The starting design is a helical minibinder of 63 residues, set against a DUF6916 domain-containing protein from Betaproteobacteria. All structures and binding outcomes described here come from computation, not from measurement.

Target sequence: MNVPSQAQLNDTLGQTYRLVLPWGESMPVELVRVSSGVPMNTRYCCYAAEFALPAGTQLGQAVYTLAPPAPGGDALSWPLLLTPIGPAEDGPVLMEAVFHYPVPQVQAESAGA

Starting binder sequence: MSVRELIRRFGQPTGDEMIAIPFGYGLSAEEIKRELRELYEKEPPEVRQLAATVYHRLVKLEQ

Predicted starting complex, target first:
């Protein structure tokens, strides 16, 4: 699976990620929220992460590259669709990534043990 | 206008457009969700990620 897990995101809450723009520049973004979502059906999981942009920065919807704060963060990066979440009152612009993918299904035991 | 037609006609619409335009054409939230699930299952990864994003936002609006 080539995305951060919900647990990995929770472990880094409040930390700074690096966001690489489509033209190659990068900026620091802060992971400010991780939340569970409602998957389209029970075969999937869904969670979301919200990243705060630097003050005075606005970005549009696009596929960006996100790198985690951990050592060797340049070796781990994810292409993610980020979308702006409506205007915060006096806070920074937030960008949301939504993660939705199949969970491993527990194989039912037909014979019982 | 269906969500699939919106993508075909406008390229990659924003998440807000994928909700607001079909509502303006009279689709219910449940009809939009059904179309998003179909898009997710049938389309390439770029559309699937958009469909999941829109689905998540639509569900949050209902709450």
């Amino acid at each position: 699976m080539n995305v951060p897990s919900q647990a990995q995101l929770n472990d880094t809450l409040g930390q700074t990620y690096r966001l690489v723009l489509p033209w190659g520049e990068s900026m620091p973004v802060e992971l400010v929220r991780v939340s569970s979502g409602v998957p389209m059906n029970t075969r999937y999981c869904c969670y979301a992460a919200e990243f705060a942009l630097p003050a005075g920065t606005q970005l549009g919807q696009a596929v960006y590259t996100l790198a985690p704060p951990a050592p060797g963060g340049d070796a781990l990066s994810w292409p993610l669709l980020l979308t702006p979440i409506g205007p915060a009152e006096d806070g920074p612009v937030l960008m949301e990534a939504v993660f939705h993918y199949p969970v491993p299904q527990v194989q039912a035991e037909s014979a019982g043990a | 206008m269906s969500v699939r037609e919106l993508i075909r006609r406008f390229g990659q619409p924003t998440g807000d457009e994928m909700i607001a335009i079909p509502f303006g054409y009279g689709l219910s939230a449940e009809e939009i969700k059904r179309e998003l699930r179909e898009l997710y299952e049938k389309e390439p990864p770029e559309v699937r990620q958009l469909a999941a994003t829109v689905y998540h936002r639509l569900v949050k609006l209902e709450q």

The binder lies across several target strands and their adjoining loops. Its fourth helix supplies much of the contact: Q49 and L50 rest on target L81, A52 on H100, T53 and H56 on V98, Y55 on M40 and V59 on V38, while R57 hydrogen-bonds to target T83 and the P84 backbone. From the third helix, R37 meets target M40, and Y40 sits among target M40, Y44 and H100. Near the start of the second helix, the backbones of P13 and G15 hydrogen-bond to target Q61.

Each variant is built on the reference, the best design so far, and compared with it. Substitutions always name binder residues.

## Variant 1: Y40→K + L50→H

Y40 lies against target M40, Y44 and H100, hydrogen-bonding to both the side chain and backbone of H100. L50 covers target L81. Replacing both is predicted to weaken binding greatly. The model finds no reliable placement for the binder, so new contacts cannot be read. Putting polar groups on two largely nonpolar patches is a plausible cause, though their shares are unknown.

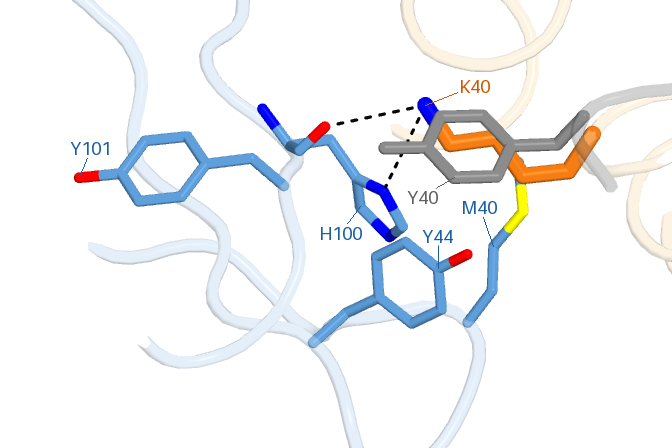
Y40→K beside target M40, Y44, H100 and Y101, with the old side chain gray, the new one orange and target residues blue. The close-ups each come from a single predicted structure, whose polar contacts are dashed; the text counts only contacts that most of the models share.

## Variant 2: L36→A + K60→V

L36 only grazes target M40, and K60 is similarly marginal beside target E50 and E96. Computed binding stays about level. A36 still brushes M40, while V60 makes no lasting contact. The hydrogen bonds from P13 and G15 to target Q61 and from R57 to target T83 disappear, which suggests that neither they nor the two old side chains are essential.

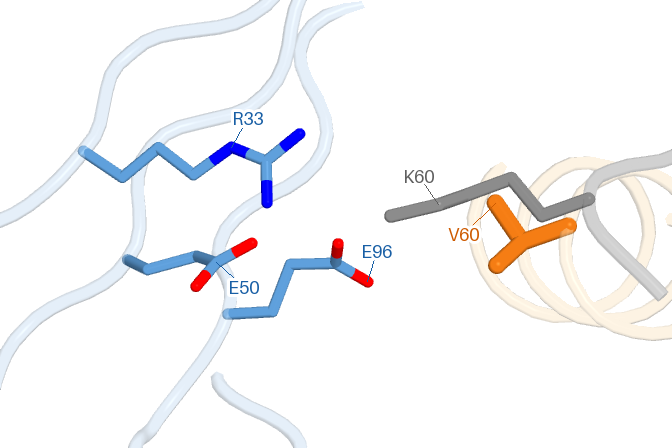
K60→V with target R33, E50 and E96.

## Variant 3: L50→F + Y55→W

L50 rests on target L81, and Y55 on target M40. The pair is predicted to be neutral. W55 spreads over target P39 and M40 and hydrogen-bonds to the V38 backbone, but F50 hardly reaches L81, and T53 leaves target V98. Contacts gained on one side may offset those lost on the other.

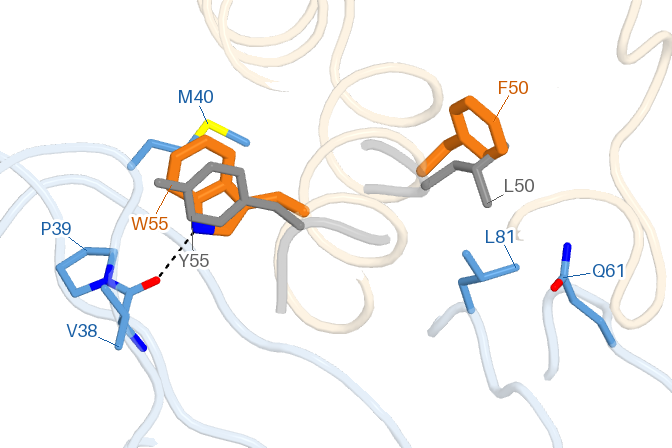
Y55→W and L50→F with target V38, P39, M40, Q61 and L81.

## Variant 4: Y40→H + L50→D

Again the substitutions fall on the tyrosine among target M40, Y44 and H100 and the leucine over target L81. The result is a large predicted loss, with no dependable binding pose. Histidine keeps a ring but is shorter and more polar than tyrosine, and aspartate would bring a charge against a hydrocarbon side chain. Either could be responsible.

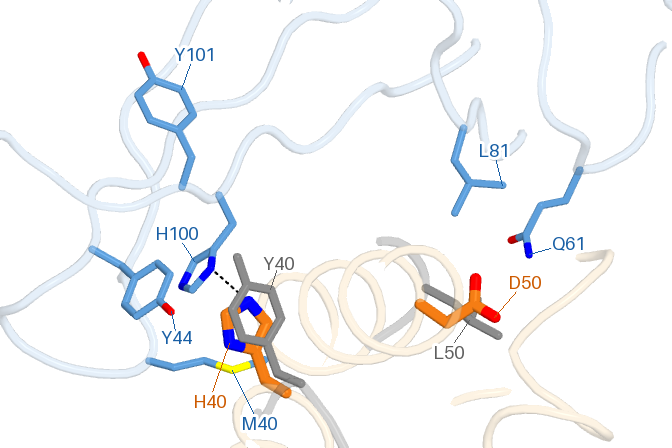
Y40→H and L50→D with target M40, Y44, Q61, L81, H100 and Y101.

## Variant 5: Y40→Q + A52→Y

Y40 and the small A52 both touch target H100, with Y40 also reaching target M40 and Y44. This variant is predicted to bind more weakly. Q40 keeps the same neighbors without the hydrogen bonds, Y52 extends across target V98, F99 and H100, and R57 loses its bond to target T83. Glutamine may be too polar for its niche, or the new ring too bulky for close seating.

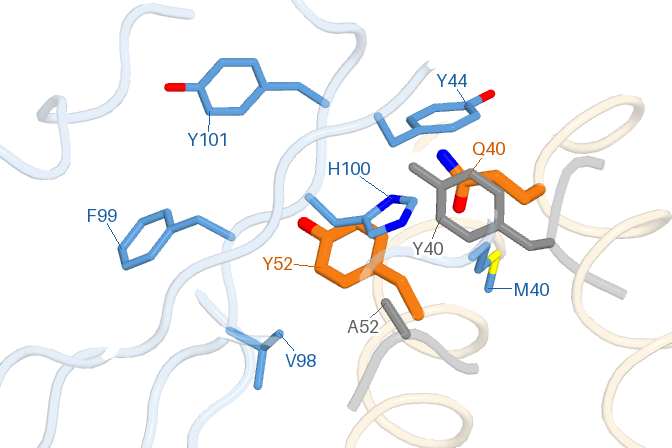
Y40→Q and A52→Y with target M40, Y44, V98, F99, H100 and Y101.

## Variant 6: Y40→I + Q49→S

Y40 offers the target both a ring surface and hydrogen bonds to H100, while Q49 leans on target L81. Predicted binding is essentially unchanged. I40 nestles against target M40, Y44 and H100, S49 still meets L81, and Y55 now reaches H100. Since isoleucine cannot make tyrosine's side-chain hydrogen bonds, nonpolar coverage appears to be the main requirement at position 40.

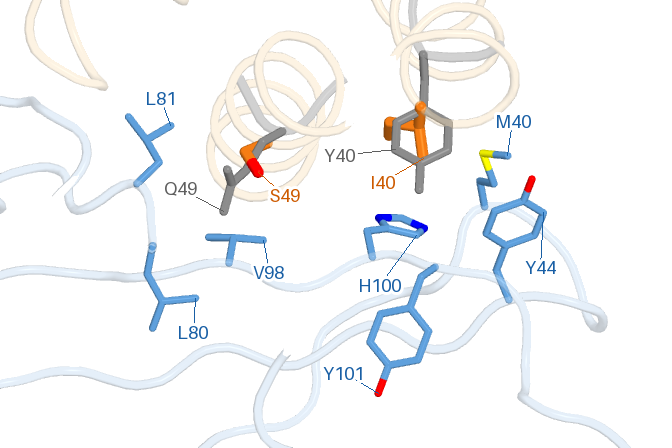
Y40→I and Q49→S with target M40, Y44, L80, L81, V98, H100 and Y101.

## Variant 7: P13→A + Y40→K

The backbone of P13 hydrogen-bonds to target Q61, and Y40 occupies its niche beside target M40, Y44 and H100. Computed binding goes down. K40 holds no stable contact. A13 only skims target P84, T14 settles against that proline, and G15 releases Q61. The Q61 bonds vanished without penalty in variant 2, so the vacated tyrosine site is the likelier cause.

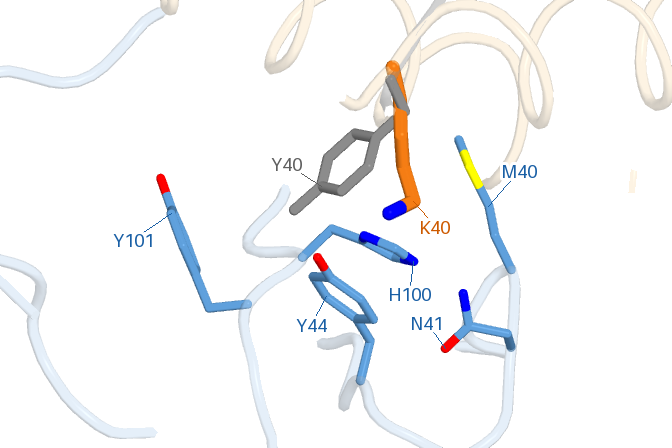
Y40→K with target M40, N41, Y44, H100 and Y101.

## Variant 8: H56→I + R57→H

H56 lies over target V98, and R57 hydrogen-bonds to target T83 and the P84 backbone. The change is predicted to be strongly deleterious, and the binder has no well-defined position. Histidine lacks arginine's reach and is usually uncharged, while isoleucine is branched and wholly nonpolar. This stretch of helix seems sensitive, but the two effects cannot be separated.

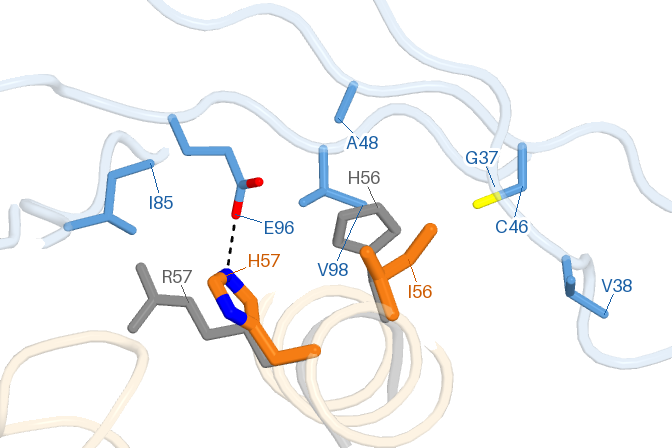
H56→I and R57→H with target G37, V38, C46, A48, I85, E96 and V98.

## Variant 9: L36→E + E41→Y

Both residues make only glancing contact, L36 with target M40 and E41 with target N41. Computed binding falls sharply, and no trustworthy pose emerges. The old contacts do not explain so large an effect. Position 36 accepted alanine, so one possibility is that a charge there disturbs the binder's own packing.

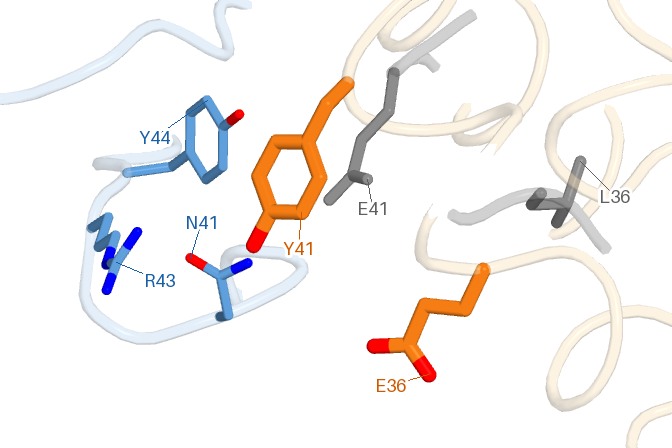
L36→E and E41→Y, laid onto the reference pose, with target N41, R43 and Y44.

## Variant 10: T14→S + L50→Y

T14 sits at the fringe of target Q61, and L50 lies on target L81. Together the substitutions are predicted to strengthen binding, and this variant becomes the reference. S14 fits against Q61 and Y50 maintains contact with L81. The Q12 backbone gains a hydrogen bond to Q61, while G15 loses its own and R57 lets go of target T83. Tyrosine may suit a nonpolar patch with a polar rim, and serine may let the loop settle closer, but neither is tested alone.

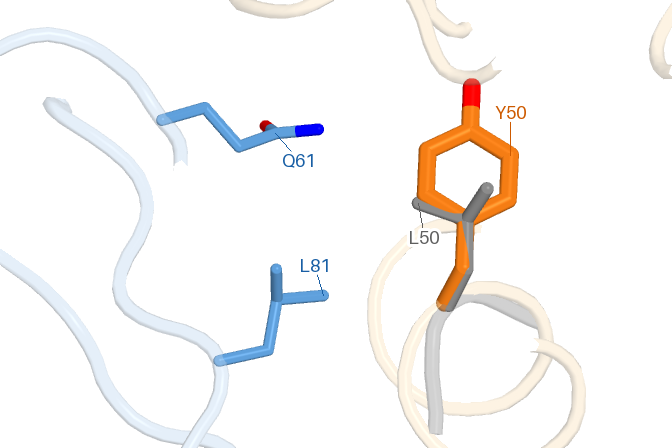
L50→Y with target Q61 and L81.

## Variant 11: G15→A + P22→L

In the new reference, neither of these second-helix residues has a persistent target contact. Computed binding goes up, and both substitutions are carried forward. A15 rests on target T83, and its backbone hydrogen-bonds to Q61 and T83. S14 shifts from target Q61 to P84, Y50 reaches Q61, and T53 meets T83, although Q49 loses a bond to the target L81 backbone.

Alanine's methyl group plausibly fills a small gap while steadying the helix. L22 stays off the target, but could contribute through the fold, since leucine favors helices more than proline does.

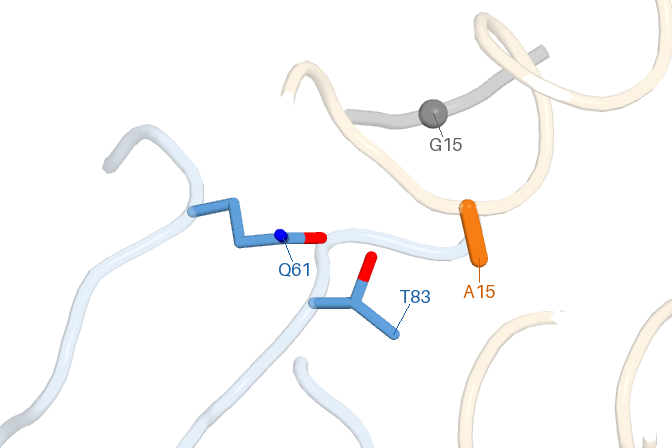
G15→A with target Q61 and T83, the old binder laid onto the new pose.

## Variant 12: D16→L + R48→A

D16 hovers at the edge of target P84 and I85, and binder R48 has no regular partner on the target. The outcome is a predicted gain, making this the reference. L16 lies against I85, while binder A48 remains out of contact. The backbone bonds from Q12, P13 and A15 to target Q61 are lost. Exchanging a carboxylate for a hydrocarbon beside I85 is the likeliest benefit, though an indirect contribution from position 48 is possible.

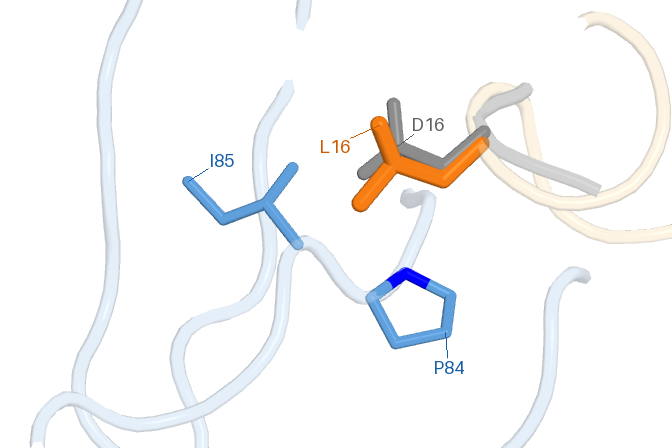
D16→L with target P84 and I85.

## Variant 13: Q12→Y + A52→F

Q12 is now in faint contact with target Q61, and A52 sits against target H100. The variant is predicted to bind much more weakly. Yet F52 touches target M40, C46, V98 and H100, T53 reaches target L81, and the backbones of Y12, P13 and A15 bond to Q61. These added contacts do not account for the loss. Together with variant 5, it suggests that a ring at position 52 crowds the interface, although neither variant isolates that change.

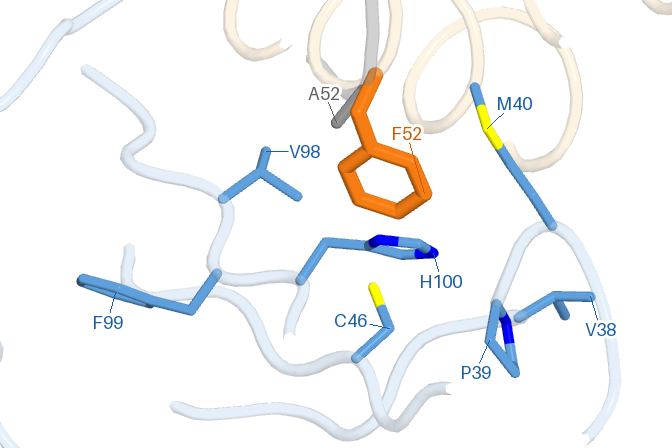
A52→F with target V38, P39, M40, C46, V98, F99 and H100.

## Variant 14: K42→E + E46→D

Neither K42 nor E46 is in sustained contact with the target. The substitutions make no appreciable difference to computed binding. E42 and D46 also stay clear of it, which probably explains why even a charge reversal is tolerated.

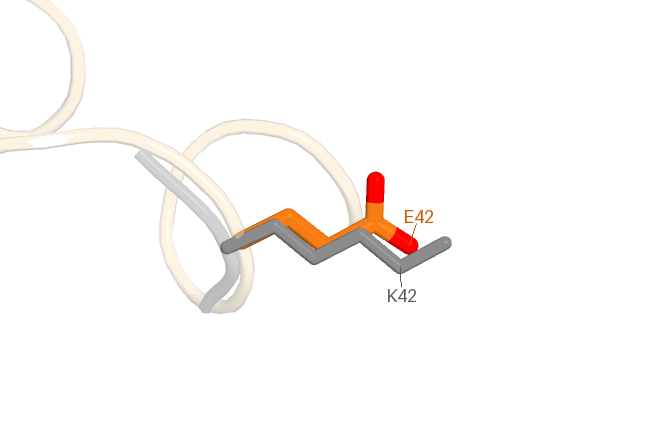
K42→E, with no target residue near enough to be drawn.

## Variant 15: P13→H + H56→Y

P13 brushes target Q61. In this reference, H56 both covers target V98 and hydrogen-bonds to target E96. A predicted loss follows. H13 remains peripheral, while Y56 contacts target G37, A48, E96 and V98 without the hydrogen bond. A15 loses its backbone bond to target T83, T53 leaves T83, and R57 leaves target I85. The larger ring may displace the helix enough to loosen neighboring contacts.

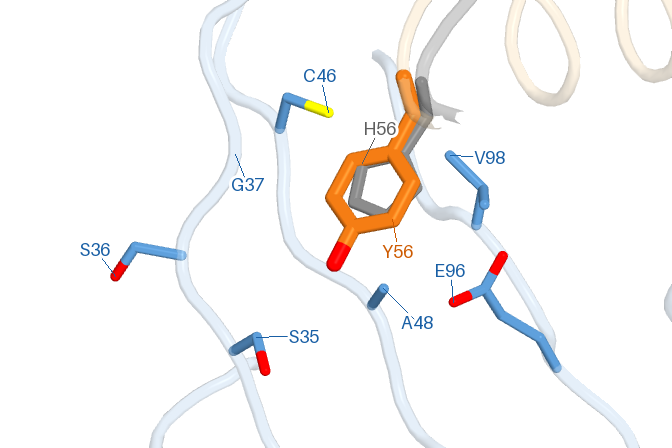
H56→Y with target S35, S36, G37, C46, A48, E96 and V98.

## Variant 16: A15→H + A51→F

A15 fits against target T83 and bonds to it through the backbone, whereas A51 scarcely meets target M40. Enlarging both is predicted to weaken binding substantially. H15 still touches T83, but its backbone bonds to target Q61 instead, and S14 comes away from target P84. F51 adds no real contact. Histidine is probably too big for alanine's snug position, though F51 could also strain the fold.

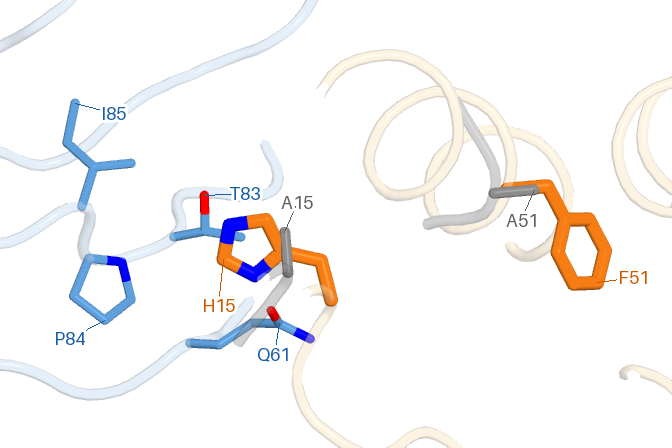
A15→H and A51→F with target Q61, T83, P84 and I85.

## Variant 17: L16→I + H56→D

L16 covers target I85, and H56 pairs with target E96 while lying on V98. Computed binding drops steeply. I16 no longer holds I85, and D56, though still on V98, places a negative charge near E96. K60 forms a salt bridge to E96, but A15 loses its bond to target T83 and R57 its contact with I85. Charge repulsion and isoleucine's different branching probably both count against this variant.

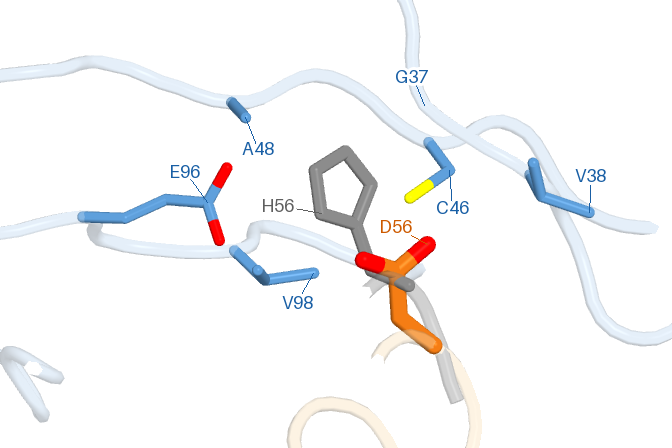
H56→D with target G37, V38, C46, A48, E96 and V98.

## Variant 18: A15→H + V59→F

A15 is seated on target T83, with a backbone hydrogen bond to it, and V59 on target V38. The combination is predicted to be highly deleterious. H15 and F59 keep those neighbors, but the hydrogen bond is gone, and S14, T53 and R57 separate from target P84, T83 and I85, respectively. A second large loss involving H15 supports the inference that this position needs a small residue. The effect of F59 remains uncertain.

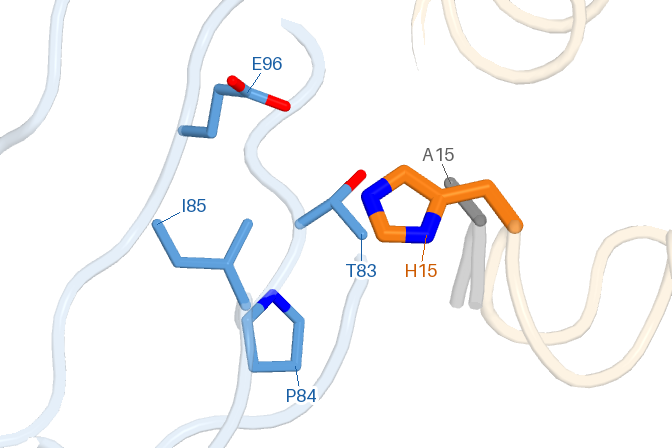
A15→H with target T83, P84, I85 and E96.

## Variant 19: R37→W + E41→A

R37 lies along target M40 and hydrogen-bonds to its backbone. E41 now forms a salt bridge with target R43 and a hydrogen bond with target Y44. Replacing them is predicted to be roughly neutral. W37 covers M40 and Y44, and A41 loses touch with the target. The added aromatic surface may compensate for the polar bonds, or those bonds may be worth little in competition with water.

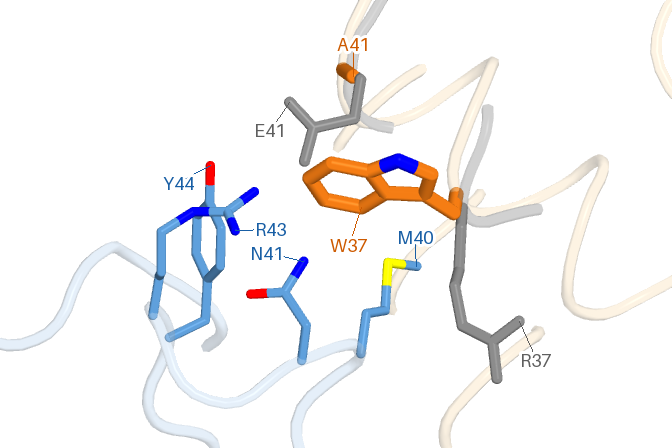
R37→W and E41→A with target M40, N41, R43 and Y44.

## The resulting design

The best design is variant 12, which carries T14→S + G15→A + D16→L + P22→L + R48→A + L50→Y. It is predicted to bind far more tightly than the starting design, and its interface is modelled with confidence.

Final binder sequence: MSVRELIRRFGQPSALEMIAILFGYGLSAEEIKRELRELYEKEPPEVAQYAATVYHRLVKLEQ

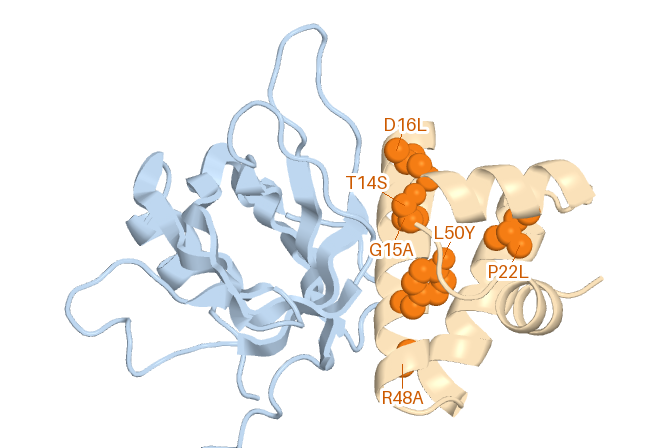
The final complex, with the target pale blue, the binder pale orange and side chains that differ from the start as orange spheres.

## What the target asks of a binder

Because the substitutions come in pairs, preferences at single positions are inferences. Along target T83, P84 and I85, the predictions favor a close fit from binder positions 14 to 16: serine beside P84, alanine on T83 with a backbone hydrogen bond, and leucine over I85. At position 50 they favor tyrosine, spanning target L81 and Q61, with leucine and phenylalanine also workable.

Position 40 appears to need a substantial hydrophobic side chain, such as tyrosine or isoleucine, against target M40, Y44 and H100. The fourth helix does best with a small residue at 52 beside target H100, histidine at 56 to cover V98 and bond to E96, and arginine at 57, which in the final model meets I85 and forms a salt bridge with E96. Binder T53, Y55 and V59 complete the surface over target T83, V98, M40 and V38. Positions 42, 46 and 60 seem permissive.

The predictions disfavor rings at 15 and 52, strongly polar or charged replacements at 40 and 50, and an acidic residue at 56 facing target E96. They reward a snug nonpolar fit more consistently than added bulk or extra hydrogen bonds to target Q61.